# Designing a nanobody against TusB

The target is the tRNA 5-methylaminomethyl-2-thiouridine synthase TusB from Pseudohongiella nitratireducens.

Target sequence: MTTLHMIASSAHSRDGMADCLALLSPGDGVVLMEEGVLALSRPGLEILQLLAEKLGTSDALYYMQDDLLARGLSAPPDWQGIDMNRLVELHCQHDKSLTWY

Starting nanobody, numbered sequentially along the chain: QVQLQESGGGLVQAGGSLRLSCAASGHTSSIHIMGWFRQAPGKEREFVGAILWSGGVTSYADSVKDRFTISRDNAKNTVYLEMNNLKPEDTAVYYCAAKPEIRLGHVIVFKNHYWGQGTQVTVSS

The predicted pose of the binder on its target:
């Protein structure tokens, strides 16, 4: 069973990234959206590295492109920018999805 | 619970068209995404396409992009798969799937897909 984890709130409001890390398993995916993309403004943030380590890859780390651009942030090299069409596909490719808002 | 019933499968000539329907019943107000998967003999089930229920955004597998179209009828809780320019490699059992949304406090959970029984599509040369 695989899970798509969506983080829609910033770390200061809810610790959804820590909850995501605790539940994360190989084969899962992580999507930052809405306020969640603000984590990418802190390029040394340890929890971003821990997510990649627990997955064993950075290929399943995503961010909503429009949310990043709307906040004036730069695209990180290891995270994949996606649109809503790709998000719908990701939802269907995983058995379950969790959104922290 | 959500129950899904596919219909519209059958035998069609290569280059032809076919329209599949998937009617949802039961606890349908929670449906977030509906879509289509297919499985050819001896192969794994593969994603075909899906539609986001609230906004109508669609997504398609590369192998069917520009040939298949997904649409919905909100009044009937039904999703359609319009298949055009069919090829023998499109031969498969086509499954409808639905992923509902469940709210648990500050977490939204989208449960495992509910599956229909499947409908056979056979494309002959």
């Amino acid at each position: 069973m695989t899970t798509l984890h969506m983080i829609a709130s910033s770390a200061h409001s809810r610790d959804g990234m820590a909850d995501c890390l605790a539940l994360l398993s190989p084969g899962d995916g992580v999507v930052l959206m809405e306020e969640g993309v603000l984590a990418l403004s802190r390029p040394g943030l340890e929890i971003l590295q821990l997510l990649a380590e627990k997955l064993g890859t950075s290929d399943a780390l995503y961010y909503m492109q429009d949310d990043l651009l709307a906040r004036g942030l730069s695209a990180p090299p290891d995270w994949q920018g996606i649109d809503m069409n790709r998000l719908v596909e990701l939802h269907c490719q995983h058995d379950k999805s969790l959104t922290w808002y | 619970q959500v129950q899904l019933q596919e219909s519209g499968g059958g035998l069609v000539q290569a280059g032809g068209s076919l329209r599949l329907s998937c009617a949802a019943s039961g606890h349908t107000s929670s449906i977030h995404i509906m879509g289509w998967f297919r499985q050819a003999p001896g192969k794994e089930r593969e994603f075909v396409g899906a539609i986001l229920w609230s906004g109508g955004v669609t997504s398609y597998a590369d192998s069917v992009k520009d040939r298949f179209t997904i649409s919905r009828d909100n009044a009937k809780n039904t999703v359609y798969l319009e298949m055009n320019n069919l090829k023998p490699e499109d031969t498969a059992v086509y499954y409808c799937a639905a992923k509902p949304e469940i709210r648990l406090g500050h977490v939204i959970v989208f449960k495992n897909h509910y599956w229909g029984q499947g409908t056979q599509v056979t494309v002959s040369s």

All structures and binding outcomes here are computed predictions rather than measurements.

## Round 1

The binder takes glutamate in place of Ile33, aspartate in place of Arg103, valine in place of Ile108 and threonine in place of Asn112. The originals meet target His91, Asp95, Thr99 and Tyr101. The modelled interaction gets weaker. No reliable pose emerges, leaving the cause open.

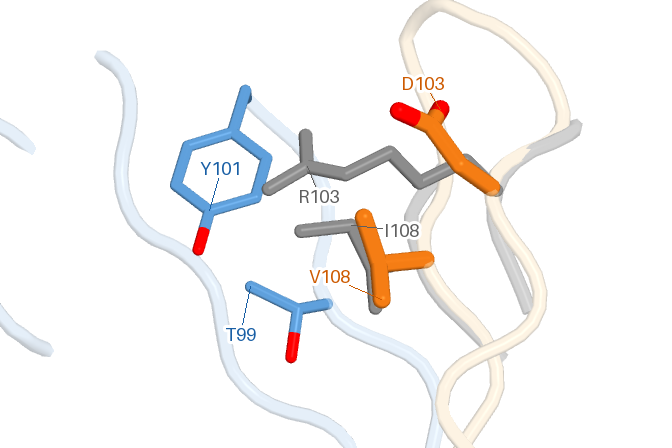
Substitutions at 103 and 108 near target Thr99 and Tyr101, with old side chains gray, new ones orange and target residues blue. Each close-up shows one of several predicted models, with close polar atoms joined by dashes; a bond that most other predictions lack is treated as absent in the text.

## Round 2

Threonine goes in place of Ser59, which touches target Asn85 and Val88, and tryptophan in place of Phe110, which lies against target Met6, His91 and Ser97. Predicted binding is essentially unchanged, so the starting design stays. Thr59 trades target Asn85 for Glu89, while Trp110 keeps His91 and a backbone bond to Ser97 but leaves Met6. The larger ring brings no evident advantage.

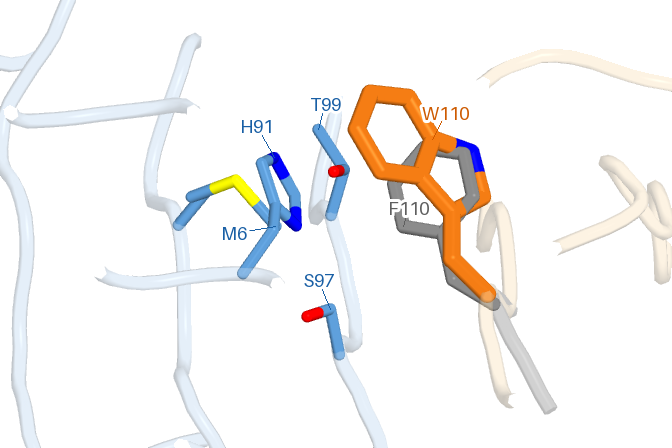
Tryptophan in place of Phe110, with target Met6, His91 and Ser97.

## Round 3

This round puts alanine in place of Ile33, isoleucine in place of both Lys99 and Val107, and glutamine in place of Asn112. Lys99 hydrogen-bonds to the target backbone at His91 and His94; the others touch target His91, Trp100 and Asp95. The set is predicted to impair binding. Its placement is uncertain, but isoleucine cannot reproduce lysine's side-chain bonds, which may contribute.

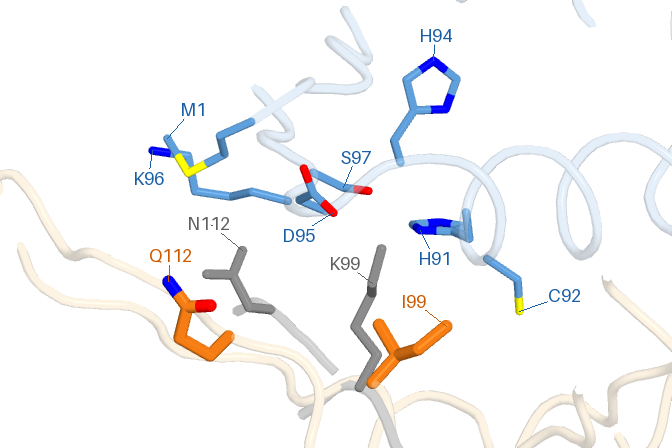
Substitutions at 99 and 112, overlaid on the earlier pose near target His91, His94 and Asp95.

## Round 4

Tyrosine goes in place of both Phe110, which contacts target Met6, His91 and Ser97, and Asn112, whose backbone pairs with target Asp95. The pair is predicted to strengthen binding greatly, giving a new best design so far.

Both tyrosines preserve those contacts. Tyr112 also rests against target Cys92 and Asp95 and hydrogen-bonds to the Cys92 backbone, while binder His32 gains a bond to target His91. A ring with a polar tip plausibly suits this helix end, although neither substitution is tested alone.

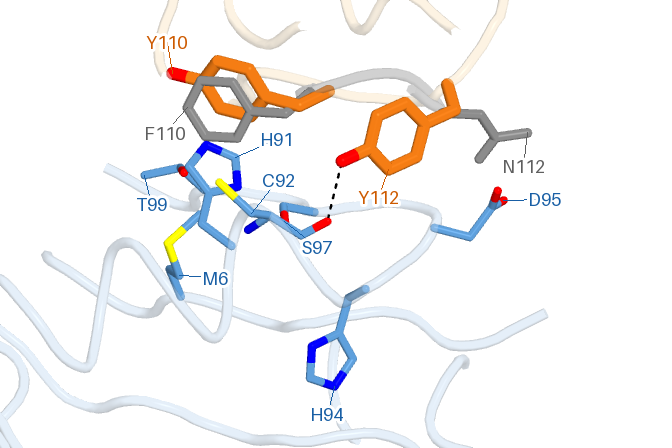
Tyrosines in place of Phe110 and Asn112, with target Met6, His91, Cys92, Asp95 and Ser97.

## Round 5

The binder receives glycine in place of Ser59, now touching target Glu89, Cys92 and Gln93, and isoleucine in place of Val107, beside target Leu98 and Trp100. The calculation disfavors the pair. Ile107 keeps its partners, but Gly59 hardly reaches the helix, so losing serine's packing and its hydrogen bond to target Gln93 may be the cost.

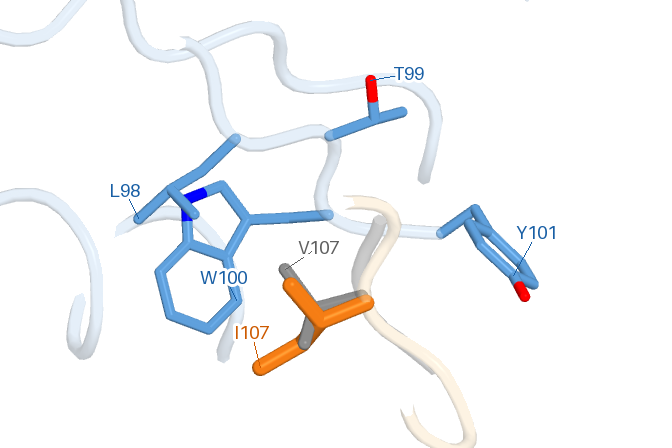
Isoleucine in place of Val107, with target Leu98 and Trp100.

## Round 6

Leucine goes in place of Arg103, valine in place of Ile108, and isoleucine in place of Val107 and Val109. Arg103 grazes target Tyr101; the others line the target from Lys96 to Tyr101. These substitutions are predicted to diminish binding. Ile107 loses target Leu98, and binder Gly105 loses its bond to target Tyr101, suggesting that even similar side chains can disturb this fit.

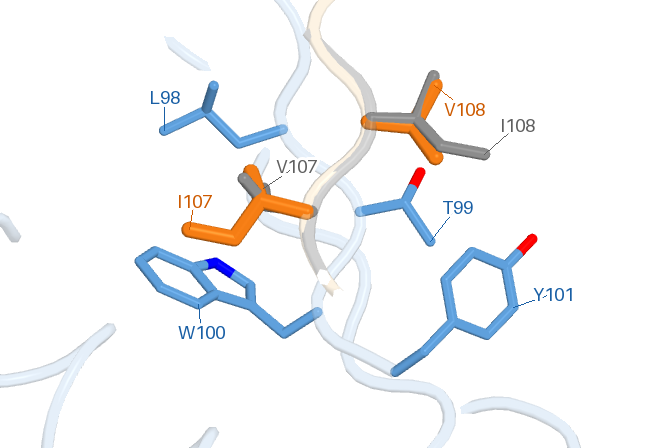
Substitutions at 107 and 108, along target Leu98 to Tyr101.

## Round 7

Next come leucine in place of Ser59 and Gly105, lysine in place of Tyr110, and histidine in place of Tyr112. Ser59 meets the target helix, Gly105 target Tyr101, and the tyrosines the patch around target His91 and Asp95. The modelled interaction gets much weaker. No dependable pose results; losing both tyrosines is a plausible cause.

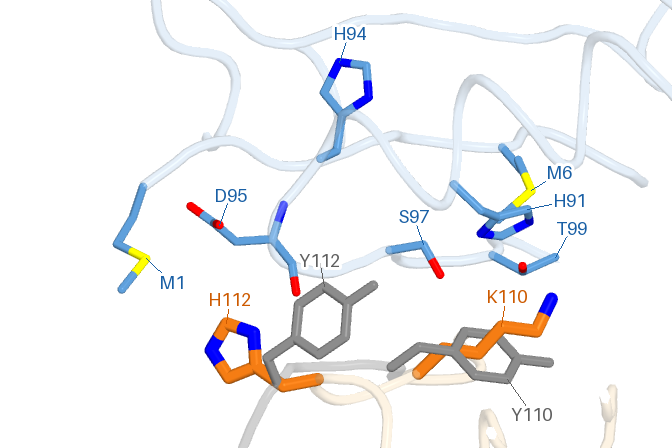
Substitutions at 110 and 112, with target Met6, His91, Asp95 and Ser97.

## Round 8

Arginine goes in place of Lys99, bonded to the backbone of target His91 and His94, and valine in place of Lys111, which leans on target Lys96. The calculation strongly disfavors this pair. Arg99 exchanges target His94 for Ser97, Val111 retains its contact, and binder His32 and Ile33 lose interactions with the helix. That rearrangement may matter, but neither substitution can be singled out.

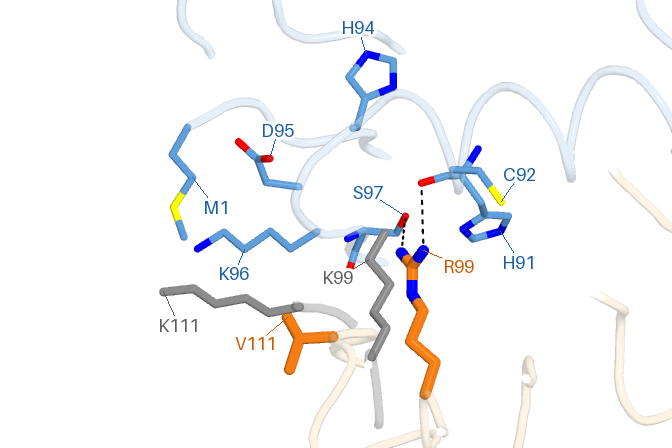
Substitutions at 99 and 111, with target His91, His94, Lys96 and Ser97.

## Round 9

The binder takes proline in place of Tyr110 and glutamine in place of Tyr112, whose backbones pair with target Ser97 and Asp95. This is predicted to weaken binding sharply. The complex cannot be placed reliably. Proline lacks an amide hydrogen and probably disrupts the strand pairing.

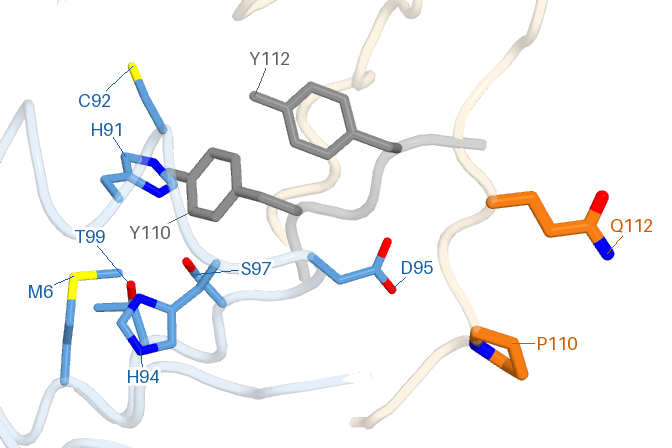
Substitutions at 110 and 112, overlaid on the earlier pose near target Asp95 and Ser97.

## Round 10

This round tries arginine in place of Lys99, valine in place of Ile108 and glutamate in place of Tyr112. The originals engage target His91 and His94, Thr99 and Tyr101, and Cys92 and Asp95, respectively. The modelled interaction weakens. Arg99 adds a bond to the target backbone at Asp95, but Glu112 touches only target Met1. The lost tyrosine contacts or the shorter Val108 may outweigh that gain.

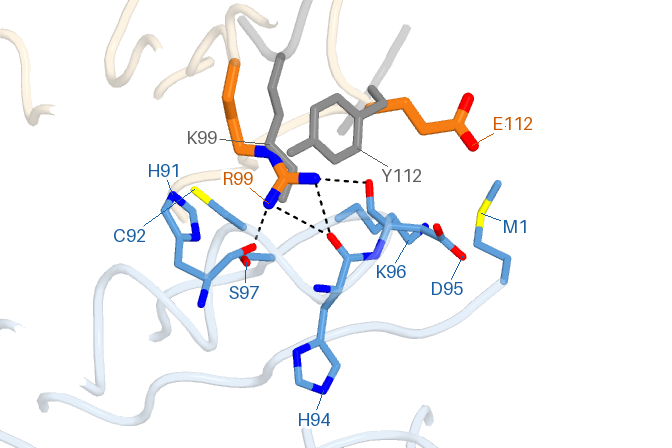
Substitutions at 99 and 112, with target Met1, His91, Cys92 and Asp95.

## Round 11

Arginine in place of Lys99, valine in place of Ile108 and glutamate in place of Tyr112 return, with glycine in place of Lys111, a neighbor of target Lys96. The combination is predicted to impair binding. Gly111 only brushes the target, and Glu112 again meets just target Met1. Added flexibility apparently offers no rescue.

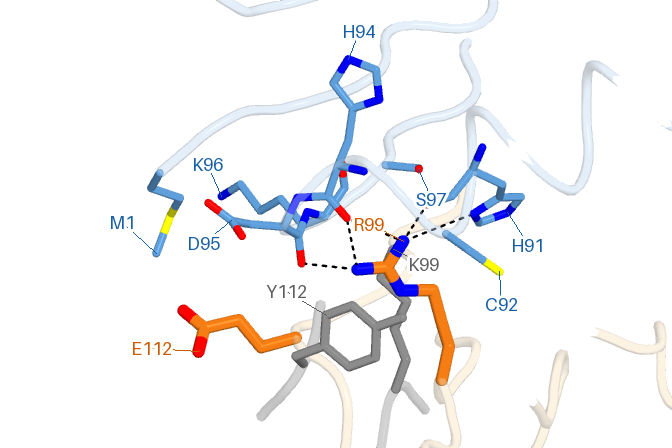
Substitutions at 99 and 112, with target Met1, His94, Asp95 and Lys96.

## Round 12

Isoleucine goes in place of Val57, which touches target Val88, aspartate in place of Arg103, which grazes target Tyr101, and glycine in place of His106, whose backbone pairs with that tyrosine. The set is predicted to improve binding and is carried forward.

Ile57 keeps its partner. Asp103 packs against and hydrogen-bonds to target Tyr101, and Gly106 adds a backbone bond there as binder Gly105 loses one. A closer fit around the target's last residue is a likely explanation, though no substitution is isolated.

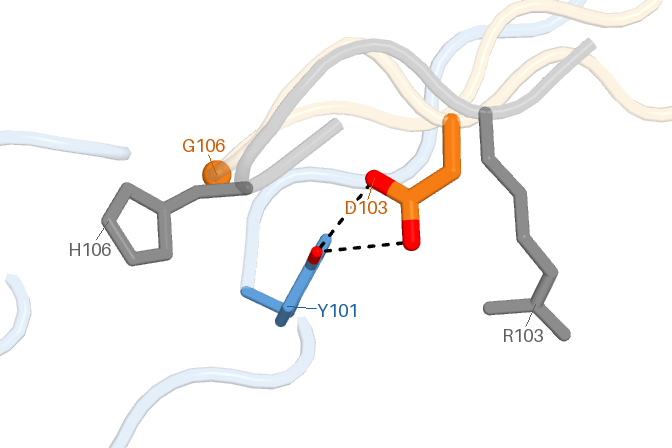
Aspartate in place of Arg103 and glycine in place of His106, with target Tyr101.

## Round 13

The binder receives lysine in place of Ser59, beside target Glu89, and phenylalanine in place of Tyr112, which holds target Cys92 and Asp95. The modelled interaction becomes far weaker. Lys59 still meets the helix, but Phe112 has no lasting contact. The missing hydroxyl may have anchored the ring, although lysine's bulk could also hurt.

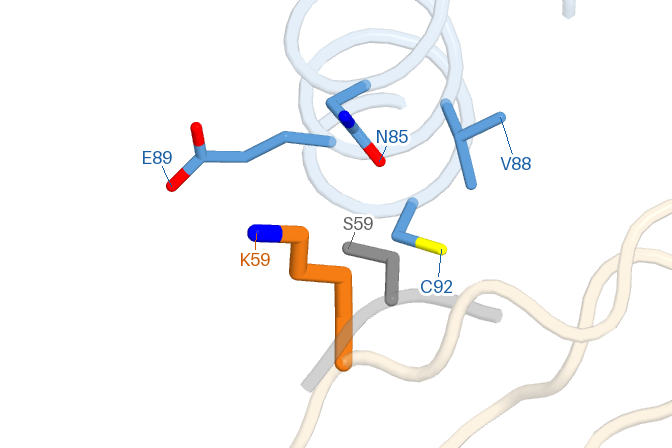
Lysine in place of Ser59, with target Glu89 and Cys92.

## Round 14

This round puts leucine in place of Ile33, arginine in place of Lys99, and glutamate in place of both Val109 and Tyr112. Val109 touches target Leu98; the others cover target His91, Cys92, His94 and Asp95. Together they are predicted to boost binding, and this becomes the best design so far.

Glu109 forms a salt bridge with target Lys96, Leu33 preserves the helix contacts, Arg99 adds a bond to the target backbone at Asp95, and Glu112 moves to target Met1. Arg99 and Glu112 also appear in the disfavored rounds 10 and 11, so context seems decisive: the salt bridge, Leu33, the retained Ile108 or the round 12 substitutions could make the difference.

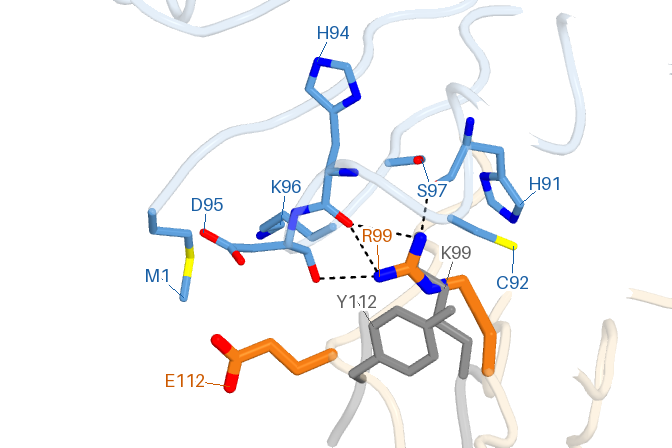
Substitutions at 99 and 112, with target Met1, His91, His94 and Asp95.

## Round 15

Alanine goes in place of Ile57, asparagine in place of Asp103 and leucine in place of Glu112, which contact target Met84, Tyr101 and Met1, respectively. The calculation heavily disfavors them. Ala57 and Asn103 keep their partners, but Leu112 disengages, and binder Leu33 and Phe37 leave target Cys92. Looser helix packing or lost negative charge may be responsible.

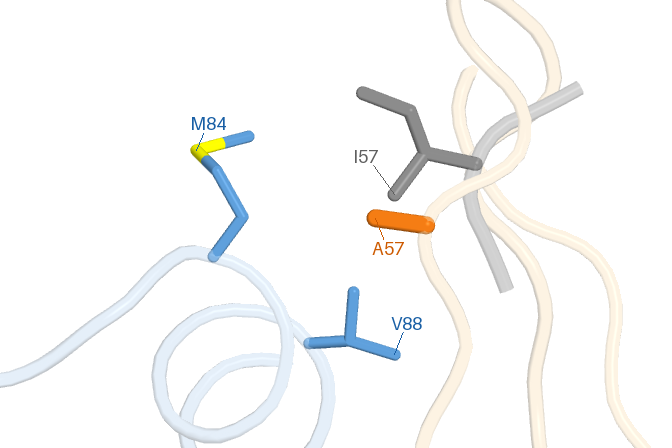
Alanine in place of Ile57, with target Met84 and Val88.

## Round 16

The binder takes arginine in place of Leu33 and Leu52, and valine in place of Ile57. The originals cover target Met84, Val88, His91 and Cys92. This is predicted to diminish binding severely. No trustworthy pose emerges; long, charged side chains probably fit this largely nonpolar helix face poorly.

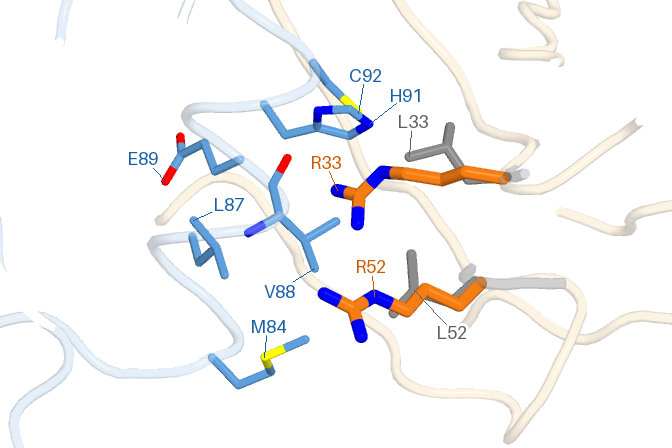
Arginines in place of Leu33 and Leu52, overlaid on the earlier pose near target Val88, His91 and Cys92.

## Round 17

Aspartate goes in place of Ser59, phenylalanine in place of Arg99, threonine in place of Ile108 and glutamate in place of Tyr110. The first two originals bond to the target helix and adjoining loop, the others to its strand. The modelled interaction gets much weaker. Without a reliable pose the cause is unclear, though removing arginine's bonds and tyrosine's ring could both matter.

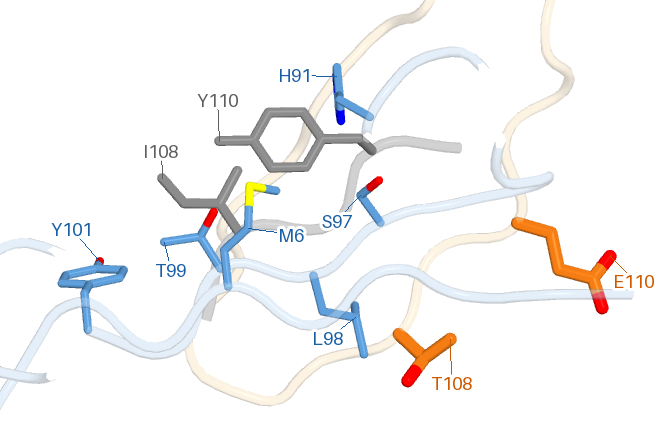
Substitutions at 108 and 110, overlaid on the earlier pose near target Met6, His91, Ser97 and Tyr101.

## What this target wants

The best design combines rounds 4, 12 and 14 and is predicted to bind far more strongly than the start.

Final sequence: QVQLQESGGGLVQAGGSLRLSCAASGHTSSIHLMGWFRQAPGKEREFVGAILWSGGITSYADSVKDRFTISRDNAKNTVYLEMNNLKPEDTAVYYCAARPEIDLGGVIEYKEHYWGQGTQVTVSS

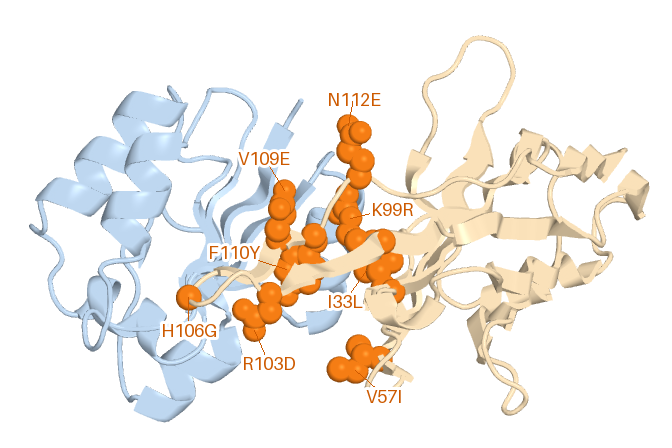
The final complex, with the target pale blue, the binder pale orange and changed side chains as orange spheres.

The predictions favor a CDR3 loop whose backbone pairs with target Ser97, Thr99 and Tyr101. An aromatic residue at binder position 110 covers target Met6 and His91, Glu109 complements target Lys96, and Asp103 and Gly106 hold target Tyr101. Binder position 99 suits lysine or arginine, donating hydrogen bonds at the helix end, while 112 suits tyrosine or, in the final combination, glutamate.

Against the target helix from Met84 to Cys92, they favor hydrophobic binder residues at 33, 37, 47, 52 and 57, with serine or threonine at 59.

They disfavor designs with charge at binder position 33 or 52, no aromatic ring at 110, nonpolar residues at 99 or 112, or replacements for Val107 and Ile108. Because substitutions always come in groups, these preferences remain inferences.